# Designing a minibinder against a Polynucleobacter copper-binding protein

The target is a copper-binding protein from Polynucleobacter, or possibly one domain of it.

Target sequence: MKKFVFGILFLITSLSWAAPDWTKAQIVKVEPERHRIVLKHERIQSIDMDAMTMLFDTAPKLNLKGYKAGDQVRFQVKISDGALEVVALEKAP

Starting binder sequence: DRAEILYRILEIYYRQLKRNGIFSKDSRLEILIERILRRGKQSSKKFNKALAVLNQAALKLAEGEDDEEVAEAIAEQLEQIDKAA

The predicted pose of the binder on its target:
């Protein structure tokens, strides 16, 4: 692909994913020292993943101290080289 | 290629679980997991079933269940993944 065409495609791709999905879940377990969380989550639309209880690594900068089992939350995942990680986490009543 | 994308997601997650010490490196369990991953790239339904089985195995091992007991449970579930067509 020509250099100019690649740049245009990159910009179009960036705009297409600018609004990542928030997914509702209930926290089953939090392991802050391991950067790890178990979530009983609803369907994750962005990766076509059905609702399930899943063990996730969390991004190192995400602070888990303030969350506990039973909390209702919403979260975002990111798929990157070598990781499927929770990158955003918020309380969601 | 959709098959490649689905396999990459499953493999990334499995490698992540191994790095976290959830799965042992040299066991019957690893062989069964690899078979589950190959099935999970065949369709979105099989992808979701394979991921659920992988997560169930990971959670059981994290709770201290024996590798062989988990391997037997997974072996029984391989037939159910094929039925998720």
């Amino acid at each position: 692909m020509k250099k100019f065409v690649f740049g245009i495609l990159f910009l179009i791709t960036s705009l297409s994913w600018a609004a990542p999905d928030w997914t509702k879940a209930q926290i089953v377990k939090v392991e802050p020292e391991r950067h790890r969380i178990v979530l009983k989550h609803e369907r994750i639309q962005s990766i076509d993943m059905d609702a399930m209880t899943m063990l996730f690594d969390t991004a190192p900068k995400l602070n888990l101290k303030g969350y506990k089992a039973g909390d209702q939350v919403r979260f975002q995942v990111k798929i990157s080289d070598g990781a499927l990680e929770v990158v955003a986490l918020e309380k969601a009543p | 290629d959709r098959a490649e994308i689905l396999y990459r997601i499953l493999e990334i997650y499995y490698r992540q679980l191994k790095r976290n010490g959830i799965f042992s490196k040299d066991s019957r369990l690893e062989i069964l997991i690899e078979r589950i991953l190959r099935r999970g790239k065949q369709s979105s339904k099989k992808f979701n079933k394979a991921l659920a089985v992988l997560n169930q195995a990971a959670l059981k091992l994290a709770e201290g269940e024996d590798d062989e007991e988990v391997a037997e449970a997974i072996a029984e579930q391989l037939e159910q993944i094929d039925k998720a067509a």

Every structure and every effect on binding described here comes from computation, not from experiment.

Candidate 1. The starting design is the first incumbent, the best binder so far. Its Gln16, in helix 1, hydrogen-bonds to the target's Asp57 and Leu84 backbone and rests against Asp57 and Ala83. Gln16 to Val is worth a look because it is predicted to impair binding greatly. Valine only grazes Asp57. Its short, branched side chain cannot form hydrogen bonds and suits helices less well, and both may contribute.

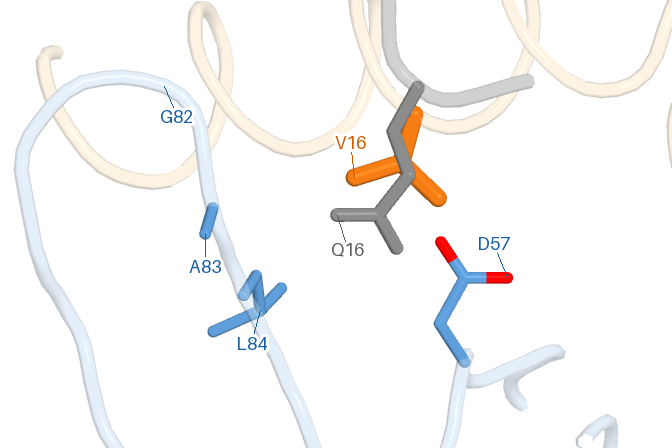
Gln16 to Val beside the target's Asp57, Ala83 and Leu84, with the old side chain gray, the new one orange and target residues blue. Dashes in these pictures mark polar contacts in a single prediction; the text goes by what most predictions agree on, which may be fewer bonds.

Candidate 2. The binder's Tyr13, also in helix 1, lies against the target's Met54, Leu55 and Leu84 and hydrogen-bonds to the Leu55 backbone. Under Tyr13 to His, the modelled interface becomes weaker. Histidine makes no lasting contact, and the binder's Gln16 and Asn20 lose their hydrogen bonds, although its Leu6 and Ile9 gain the target's Met49. A smaller, more polar ring probably suits this greasy patch poorly.

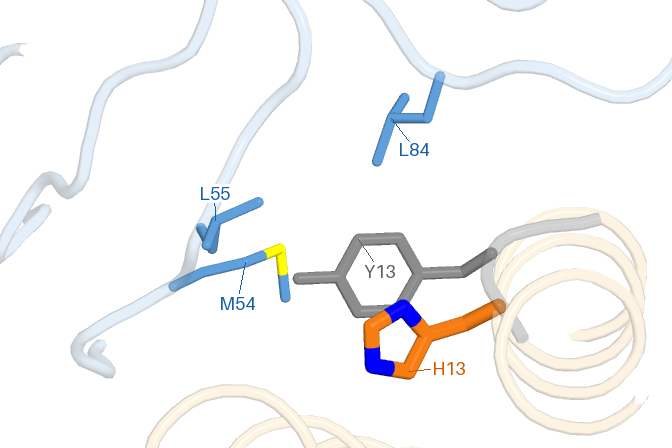
Tyr13 to His near the target's Met54, Leu55 and Leu84.

Candidate 3. In helix 3, the binder's Asn55 touches the target's Met54 and hydrogen-bonds to the Leu55 backbone. The predicted effect of Asn55 to His on binding is a large reduction. The complex cannot be modelled reliably, so the new contacts are unknown. The ring may be too bulky for a place where a small amide meets a target strand.

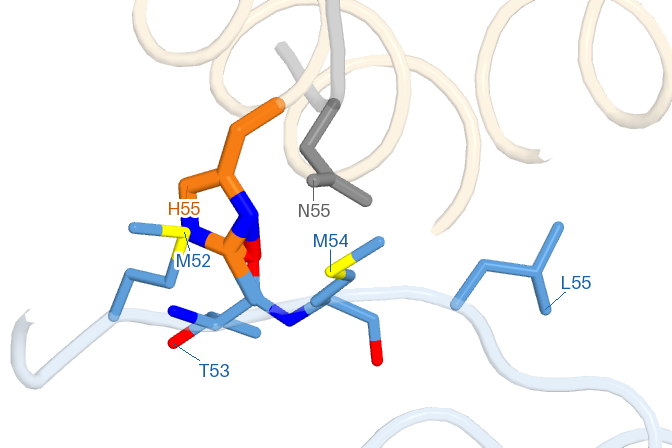
Asn55 to His beside the target strand from Met52 to Leu55.

Candidate 4. Tyr13 to Leu replaces the binder ring that contacts the target's Met54, Leu55 and Leu84. This binder should, by prediction, bind about as avidly as the incumbent. Like histidine, leucine holds no steady contact, and the Gln16 and Asn20 hydrogen bonds disappear. The binder's Arg2, however, gains the target's Ser46 and Ile47, and its Leu6 gains Met49. These may compensate, though the contacts do not clearly explain why leucine fares better than histidine.

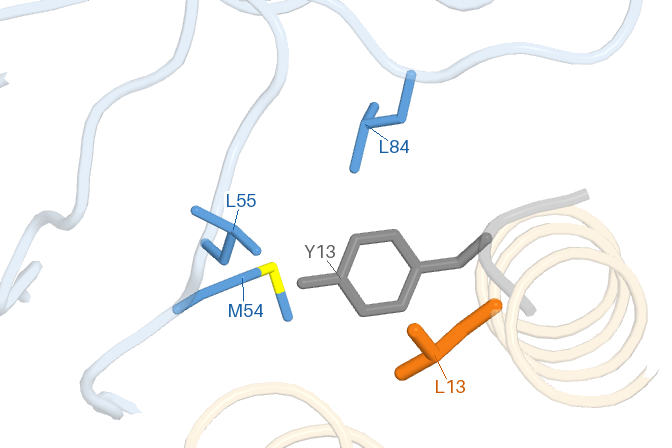
Tyr13 to Leu near the target's Met54, Leu55 and Leu84.

Candidate 5. This candidate combines Ile12 to Ser, Gln16 to Asn and Ser44 to Asn. The binder's Ile12 covers the target's Gly82 and Ala83, Gln16 bonds to Asp57 and Leu84, and Ser44 bonds to Asp48. Relative to the incumbent, computed binding deteriorates. Ser12 keeps only Gly82, Asn16 just brushes Asp57, and Asn44 preserves the bond to Asp48, while the binder's Ile9 gains Leu84. Thinner coverage by helix 1 is a plausible cause, but no single mutation can be blamed.

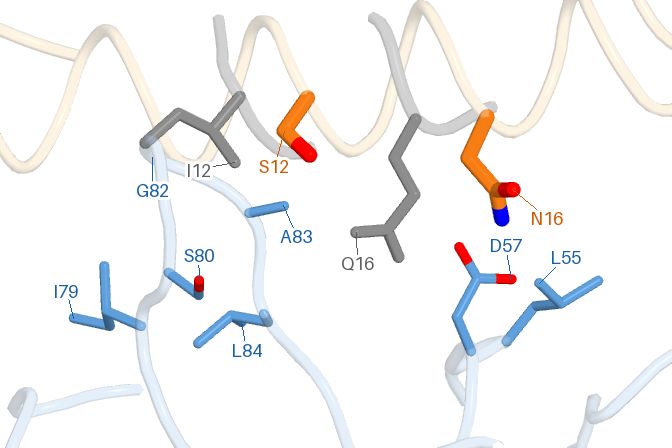
Ile12 to Ser and Gln16 to Asn near the target's Asp57, Gly82, Ala83 and Leu84.

Candidate 6. The binder's Ile22 sits in a loop and only skims the target's Arg36. Ile22 to Pro deserves attention because it is predicted to weaken binding severely. No dependable bound structure emerges. So light a contact hardly explains the loss, and proline's rigid backbone or the removal of isoleucine's bulk may instead disturb the binder itself.

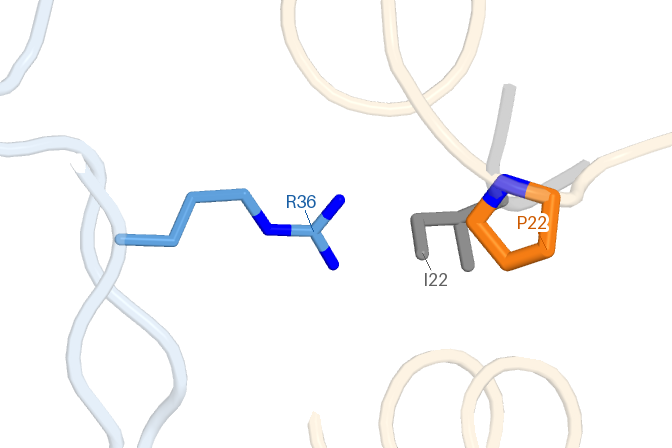
Ile22 to Pro near the target's Arg36.

Candidate 7. The mutations are Tyr13 to Phe, Phe47 to Asn and Asn48 to Leu. The binder's Tyr13 bonds to the target's Leu55 backbone, and Phe47 lightly touches Ile47 and Asp48. Its Asn48 lies against the target's Met49 and Asp50 and bonds to the backbone of Asp48 and Asp50. Under these mutations, the predicted interface becomes much weaker. The binder's placement is uncertain. Neither Phe13 nor Leu48 has a side chain that can hydrogen-bond, which may matter, but the effects cannot be separated.

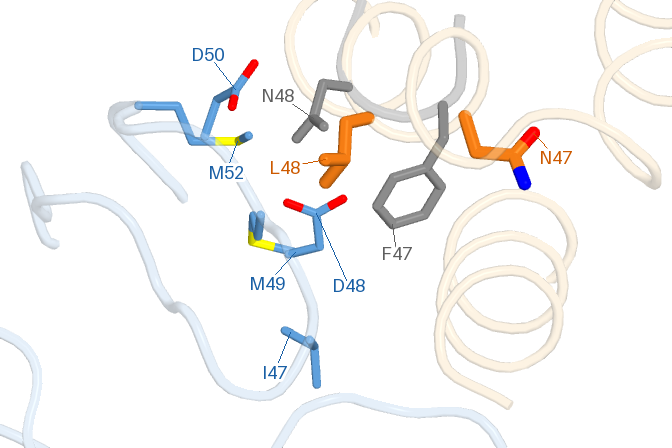
Asn48 to Leu and Phe47 to Asn beside the target's Ile47, Asp48, Met49 and Asp50.

Candidate 8. The binder's Leu51, in helix 3, nestles against the target's Met49 and Met52. The computed effect of Leu51 to Tyr is a steep drop in binding. Modelling yields no trustworthy complex. Leucine probably fits closely among the methionines, leaving little room for a long, rigid ring with a polar tip.

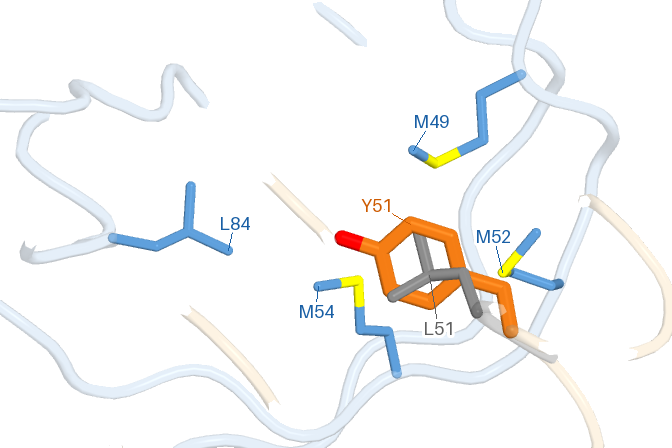
Leu51 to Tyr among the target's Met49, Met52, Met54 and Leu84.

Candidate 9. At the end of helix 1, the binder's Asn20 hydrogen-bonds to the target's Asp57. With Asn20 to Gly, the binder is expected to bind more avidly, and it becomes the incumbent. Glycine makes no stable contact, and Gln16 loses its hydrogen bonds too. Meanwhile the binder's Arg2 gains the target's Ile47, and its Leu6 and Ile9 gain Met49. Glycine often suits helix ends and may let this helix settle differently, trading exposed polar bonds for nonpolar packing.

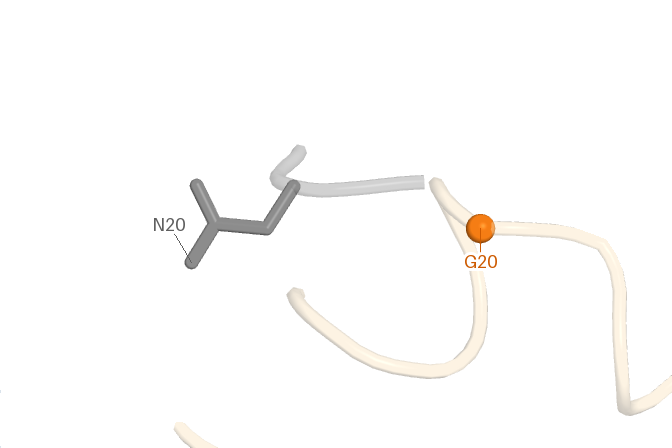
Asn20 to Gly, with the old binder laid onto the new pose and no target residue close enough to draw.

Candidate 10. Ile22 to Ser alters a binder loop residue that now has no regular contact with the target. Relative to the new incumbent, predicted binding deteriorates sharply. The model cannot place the binder with confidence, and interface contacts offer no explanation. Since serine and proline both fare badly, isoleucine's nonpolar bulk may support the binder's own fold.

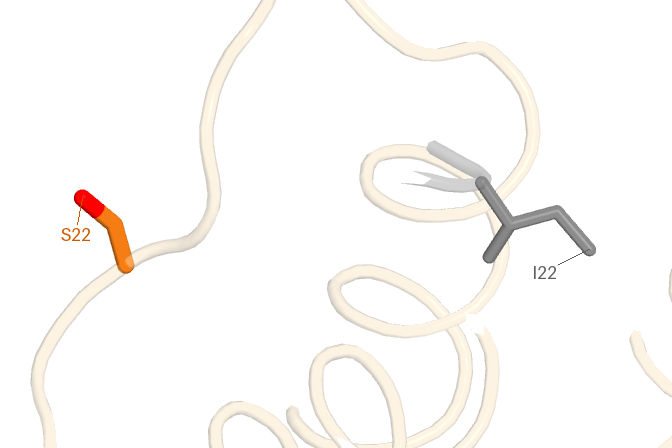
Ile22 to Ser, with the variant laid onto the earlier design's pose and no target residue close enough to draw.

Candidate 11. The binder's Arg8, in helix 1, makes glancing contact with the target's Ile79. Arg8 to Glu is worth noting because it leaves predicted binding about where it was, and the incumbent stays. Glutamate sits more fully against Ile79. The contact probably uses the carbon stem that both side chains share, so the sign of the charge matters little.

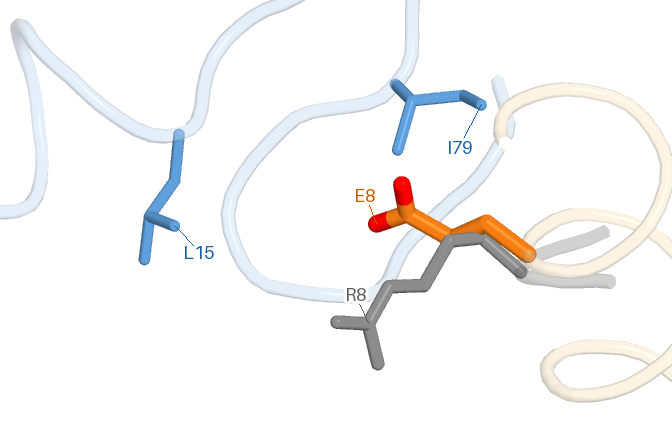
Arg8 to Glu near the target's Leu15 and Ile79.

Candidate 12. Asn48 to Ser shortens the helix 3 residue that bonds to the backbone of the target's Asp48 and Asp50 and touches Met49. Under this mutation, the computed interface becomes far weaker. No reliable pose is found. An amide can donate and accept hydrogen bonds through separate atoms, and serine's short hydroxyl probably cannot bridge the target loop in the same way.

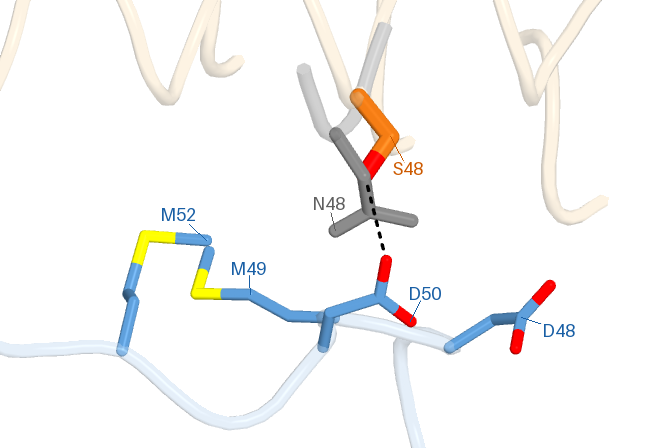
Asn48 to Ser beside the target's Asp48, Met49, Asp50 and Met52.

Candidate 13. Arg2 to Ala, Arg8 to Glu and Lys45 to Arg come together. The binder's Arg2 lies along the target's Ser46, Ile47 and Asp48, Arg8 grazes Ile79, and Lys45 has no persistent contact. The predicted effect on binding is an improvement, making this the incumbent. Ala2 keeps only Ile47, Glu8 brushes Ile79, and Arg45 stays clear of the target. These contacts do not explain the gain. Glu8 was neutral alone, which points toward the other mutations or the combination without singling one out.

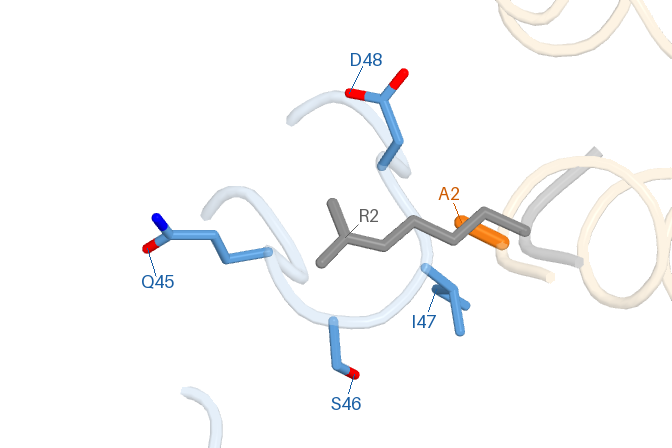
Arg2 to Ala beside the target's Gln45, Ser46, Ile47 and Asp48.

Candidate 14. The mutations are Glu4 to Phe, Leu6 to Phe and Tyr13 to His. The binder's Glu4 has no steady target contact, Leu6 meets the target's Met49, and Tyr13 touches Met54 and Leu84 while bonding to the Leu55 backbone. This binder is expected to bind far less avidly than the incumbent. Phe4 stays off the target, Phe6 shifts to Ile47 and Asp48, and His13 retains only Met54. The binder's Ala2 loses Ile47, while its Leu59 gains Thr53. Histidine was unfavorable alone in the starting design and may contribute here, but its share is unknown.

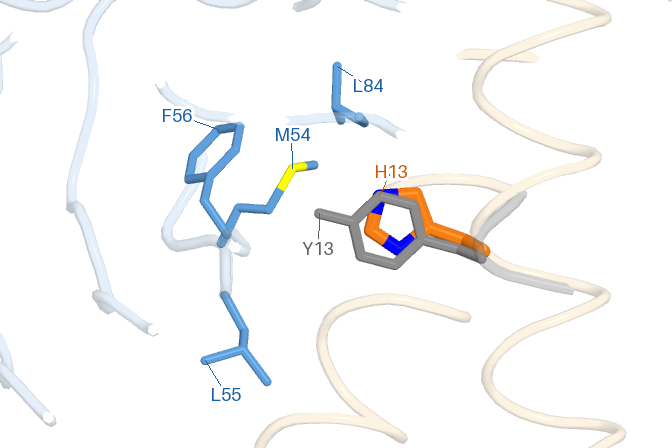
Tyr13 to His near the target's Met54, Leu55, Phe56 and Leu84.

Candidate 15. The binder's Leu59, in helix 3, rests against the target's Val38. With Leu59 to Ile, computed binding improves, and this candidate takes over as incumbent. Isoleucine keeps Val38 and adds Thr53. It has the same size as leucine but branches nearer the backbone, a shape that seems to fit these neighboring strands better.

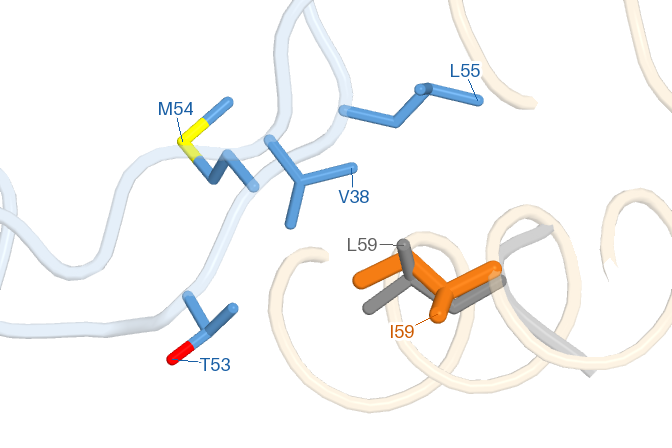
Leu59 to Ile near the target's Val38, Thr53, Met54 and Leu55.

Candidate 16. This candidate joins Ile9 to Leu, Tyr13 to Trp and Ala52 to Ile. The binder's Ile9 contacts the target's Met49, Ile79 and Leu84, Tyr13 contacts Met54, Leu55 and Leu84, and Ala52 skims Met52. The set merits a look because it is predicted to impair binding heavily. No convincing complex is obtained. Tryptophan and isoleucine add bulk and may crowd the center of the interface, though no mutation is tested separately.

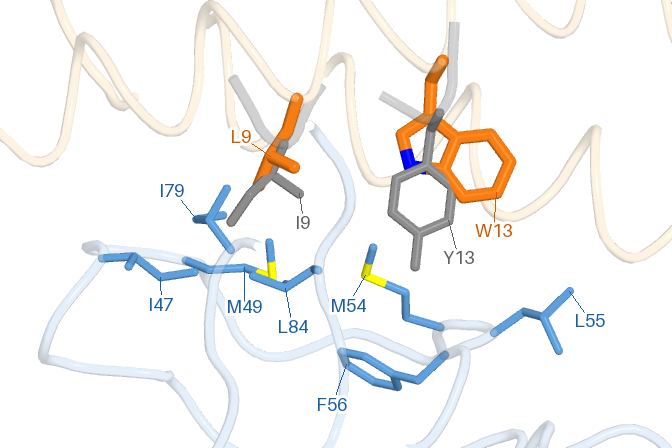
Ile9 to Leu and Tyr13 to Trp near the target's Met49, Met54, Leu55, Ile79 and Leu84.

Candidate 17. Asn55 to Asp keeps the shape of the binder residue that touches the target's Met54 and bonds to the Leu55 backbone. Under this mutation, the modelled interface becomes much weaker. Aspartate retains those contacts and even adds a bond to the Met54 backbone, although the binder's Tyr13 loses Leu84. The likely cost is burying a negative charge beside nonpolar residues. Together with the histidine result, this suggests the site needs a side chain both small and neutral.

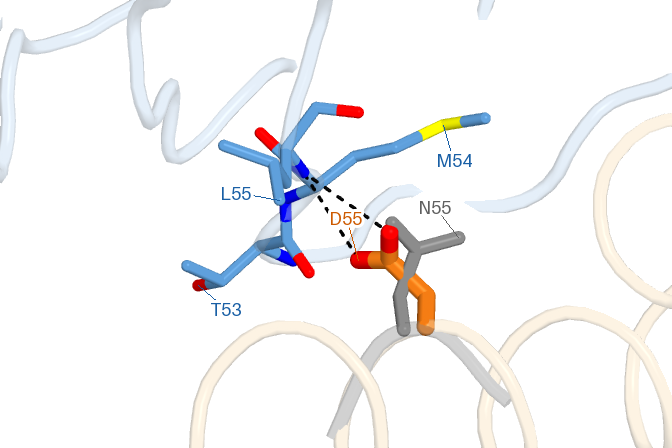
Asn55 to Asp beside the target's Thr53, Met54 and Leu55.

Candidate 18. The binder's Leu6, early in helix 1, leans on the target's Met49. The predicted effect of Leu6 to Arg on binding is neutral, so it is not carried forward. Arginine instead lies against the target's Ile47 and bonds to its backbone. The binder's Arg15 gains a bond to the Gly82 backbone, and its Phe47 takes up Met49. The gains apparently just offset the lost leucine packing.

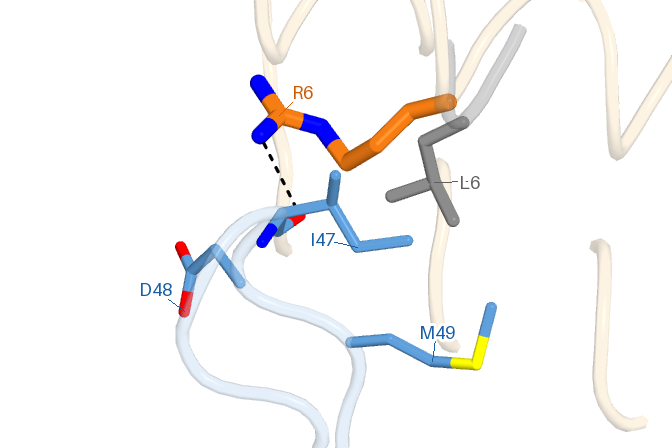
Leu6 to Arg near the target's Ile47, Asp48 and Met49.

Candidate 19. Gln16 to Asn shortens a binder residue that by now only grazes the target's Asp57. This binder is predicted to bind about as avidly as the incumbent, which stays. Asn16 makes no lasting contact. The glutamine's hydrogen bonds vanished when Gly20 arrived, so there is probably little left to lose.

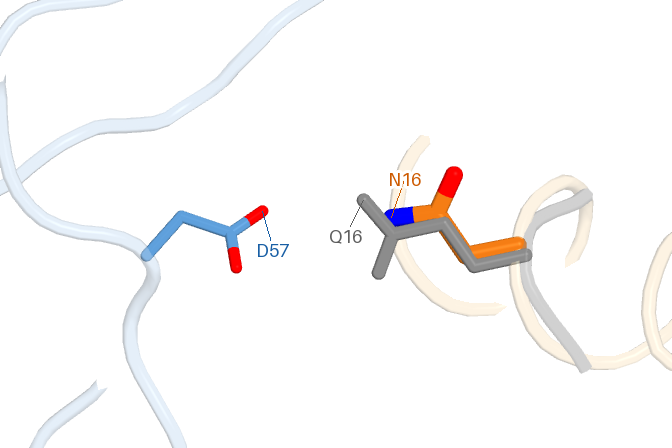
Gln16 to Asn near the target's Asp57.

The best design overall is candidate 15, which carries Arg2 to Ala, Arg8 to Glu, Asn20 to Gly, Lys45 to Arg and Leu59 to Ile. Its interface is modelled with confidence, and it is predicted to bind far better than the starting design.

Final binder sequence: DAAEILYEILEIYYRQLKRGGIFSKDSRLEILIERILRRGKQSSRKFNKALAVLNQAAIKLAEGEDDEEVAEAIAEQLEQIDKAA

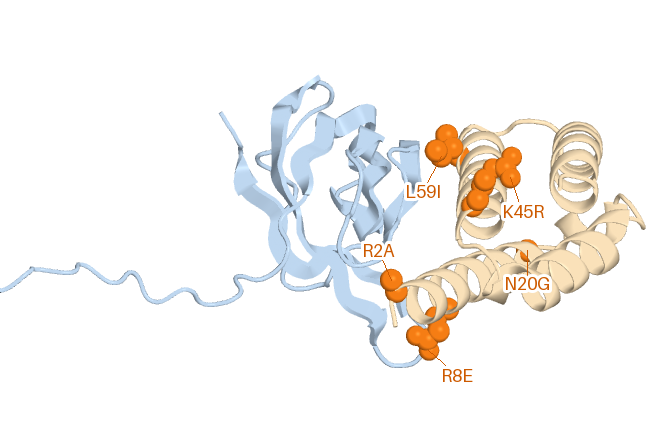
The whole final complex, with the target pale blue, the binder pale orange and the side chains that differ from the start as orange spheres.

For this target, the predictions favor close nonpolar packing anchored by hydrogen bonds to the target's backbone. In helix 3, they favor small, neutral amides at binder positions 48 and 55, facing the target's Asp48 to Asp50 loop and Leu55 backbone. Leucine at 51 suits the target's Met49, Met52 and Met54, and isoleucine at 59 suits Val38 and Thr53. The binder's Ser44 adds a bond to the target's Asp48.

In helix 1, the favored design lays Ala2, Ile5, Leu6, Ile9 and Ile12 across the target's Ile47, Met49, Ile79 and Gly82 to Leu84. Its Tyr13 meets the target's Met54 and Leu55, although leucine there scores comparably in the starting design. Binder positions 6 and 8 tolerate charge, and glycine is favored at 20 even at the cost of hydrogen bonds to the target's Asp57.

The predictions argue against shortening the binder's Asn48 to serine, putting a ring at 51, or putting a ring or negative charge at 55. They also disfavor histidine at 13, valine at 16 in the starting design, and proline or serine in place of Ile22, which seems to matter even though it scarcely meets the target.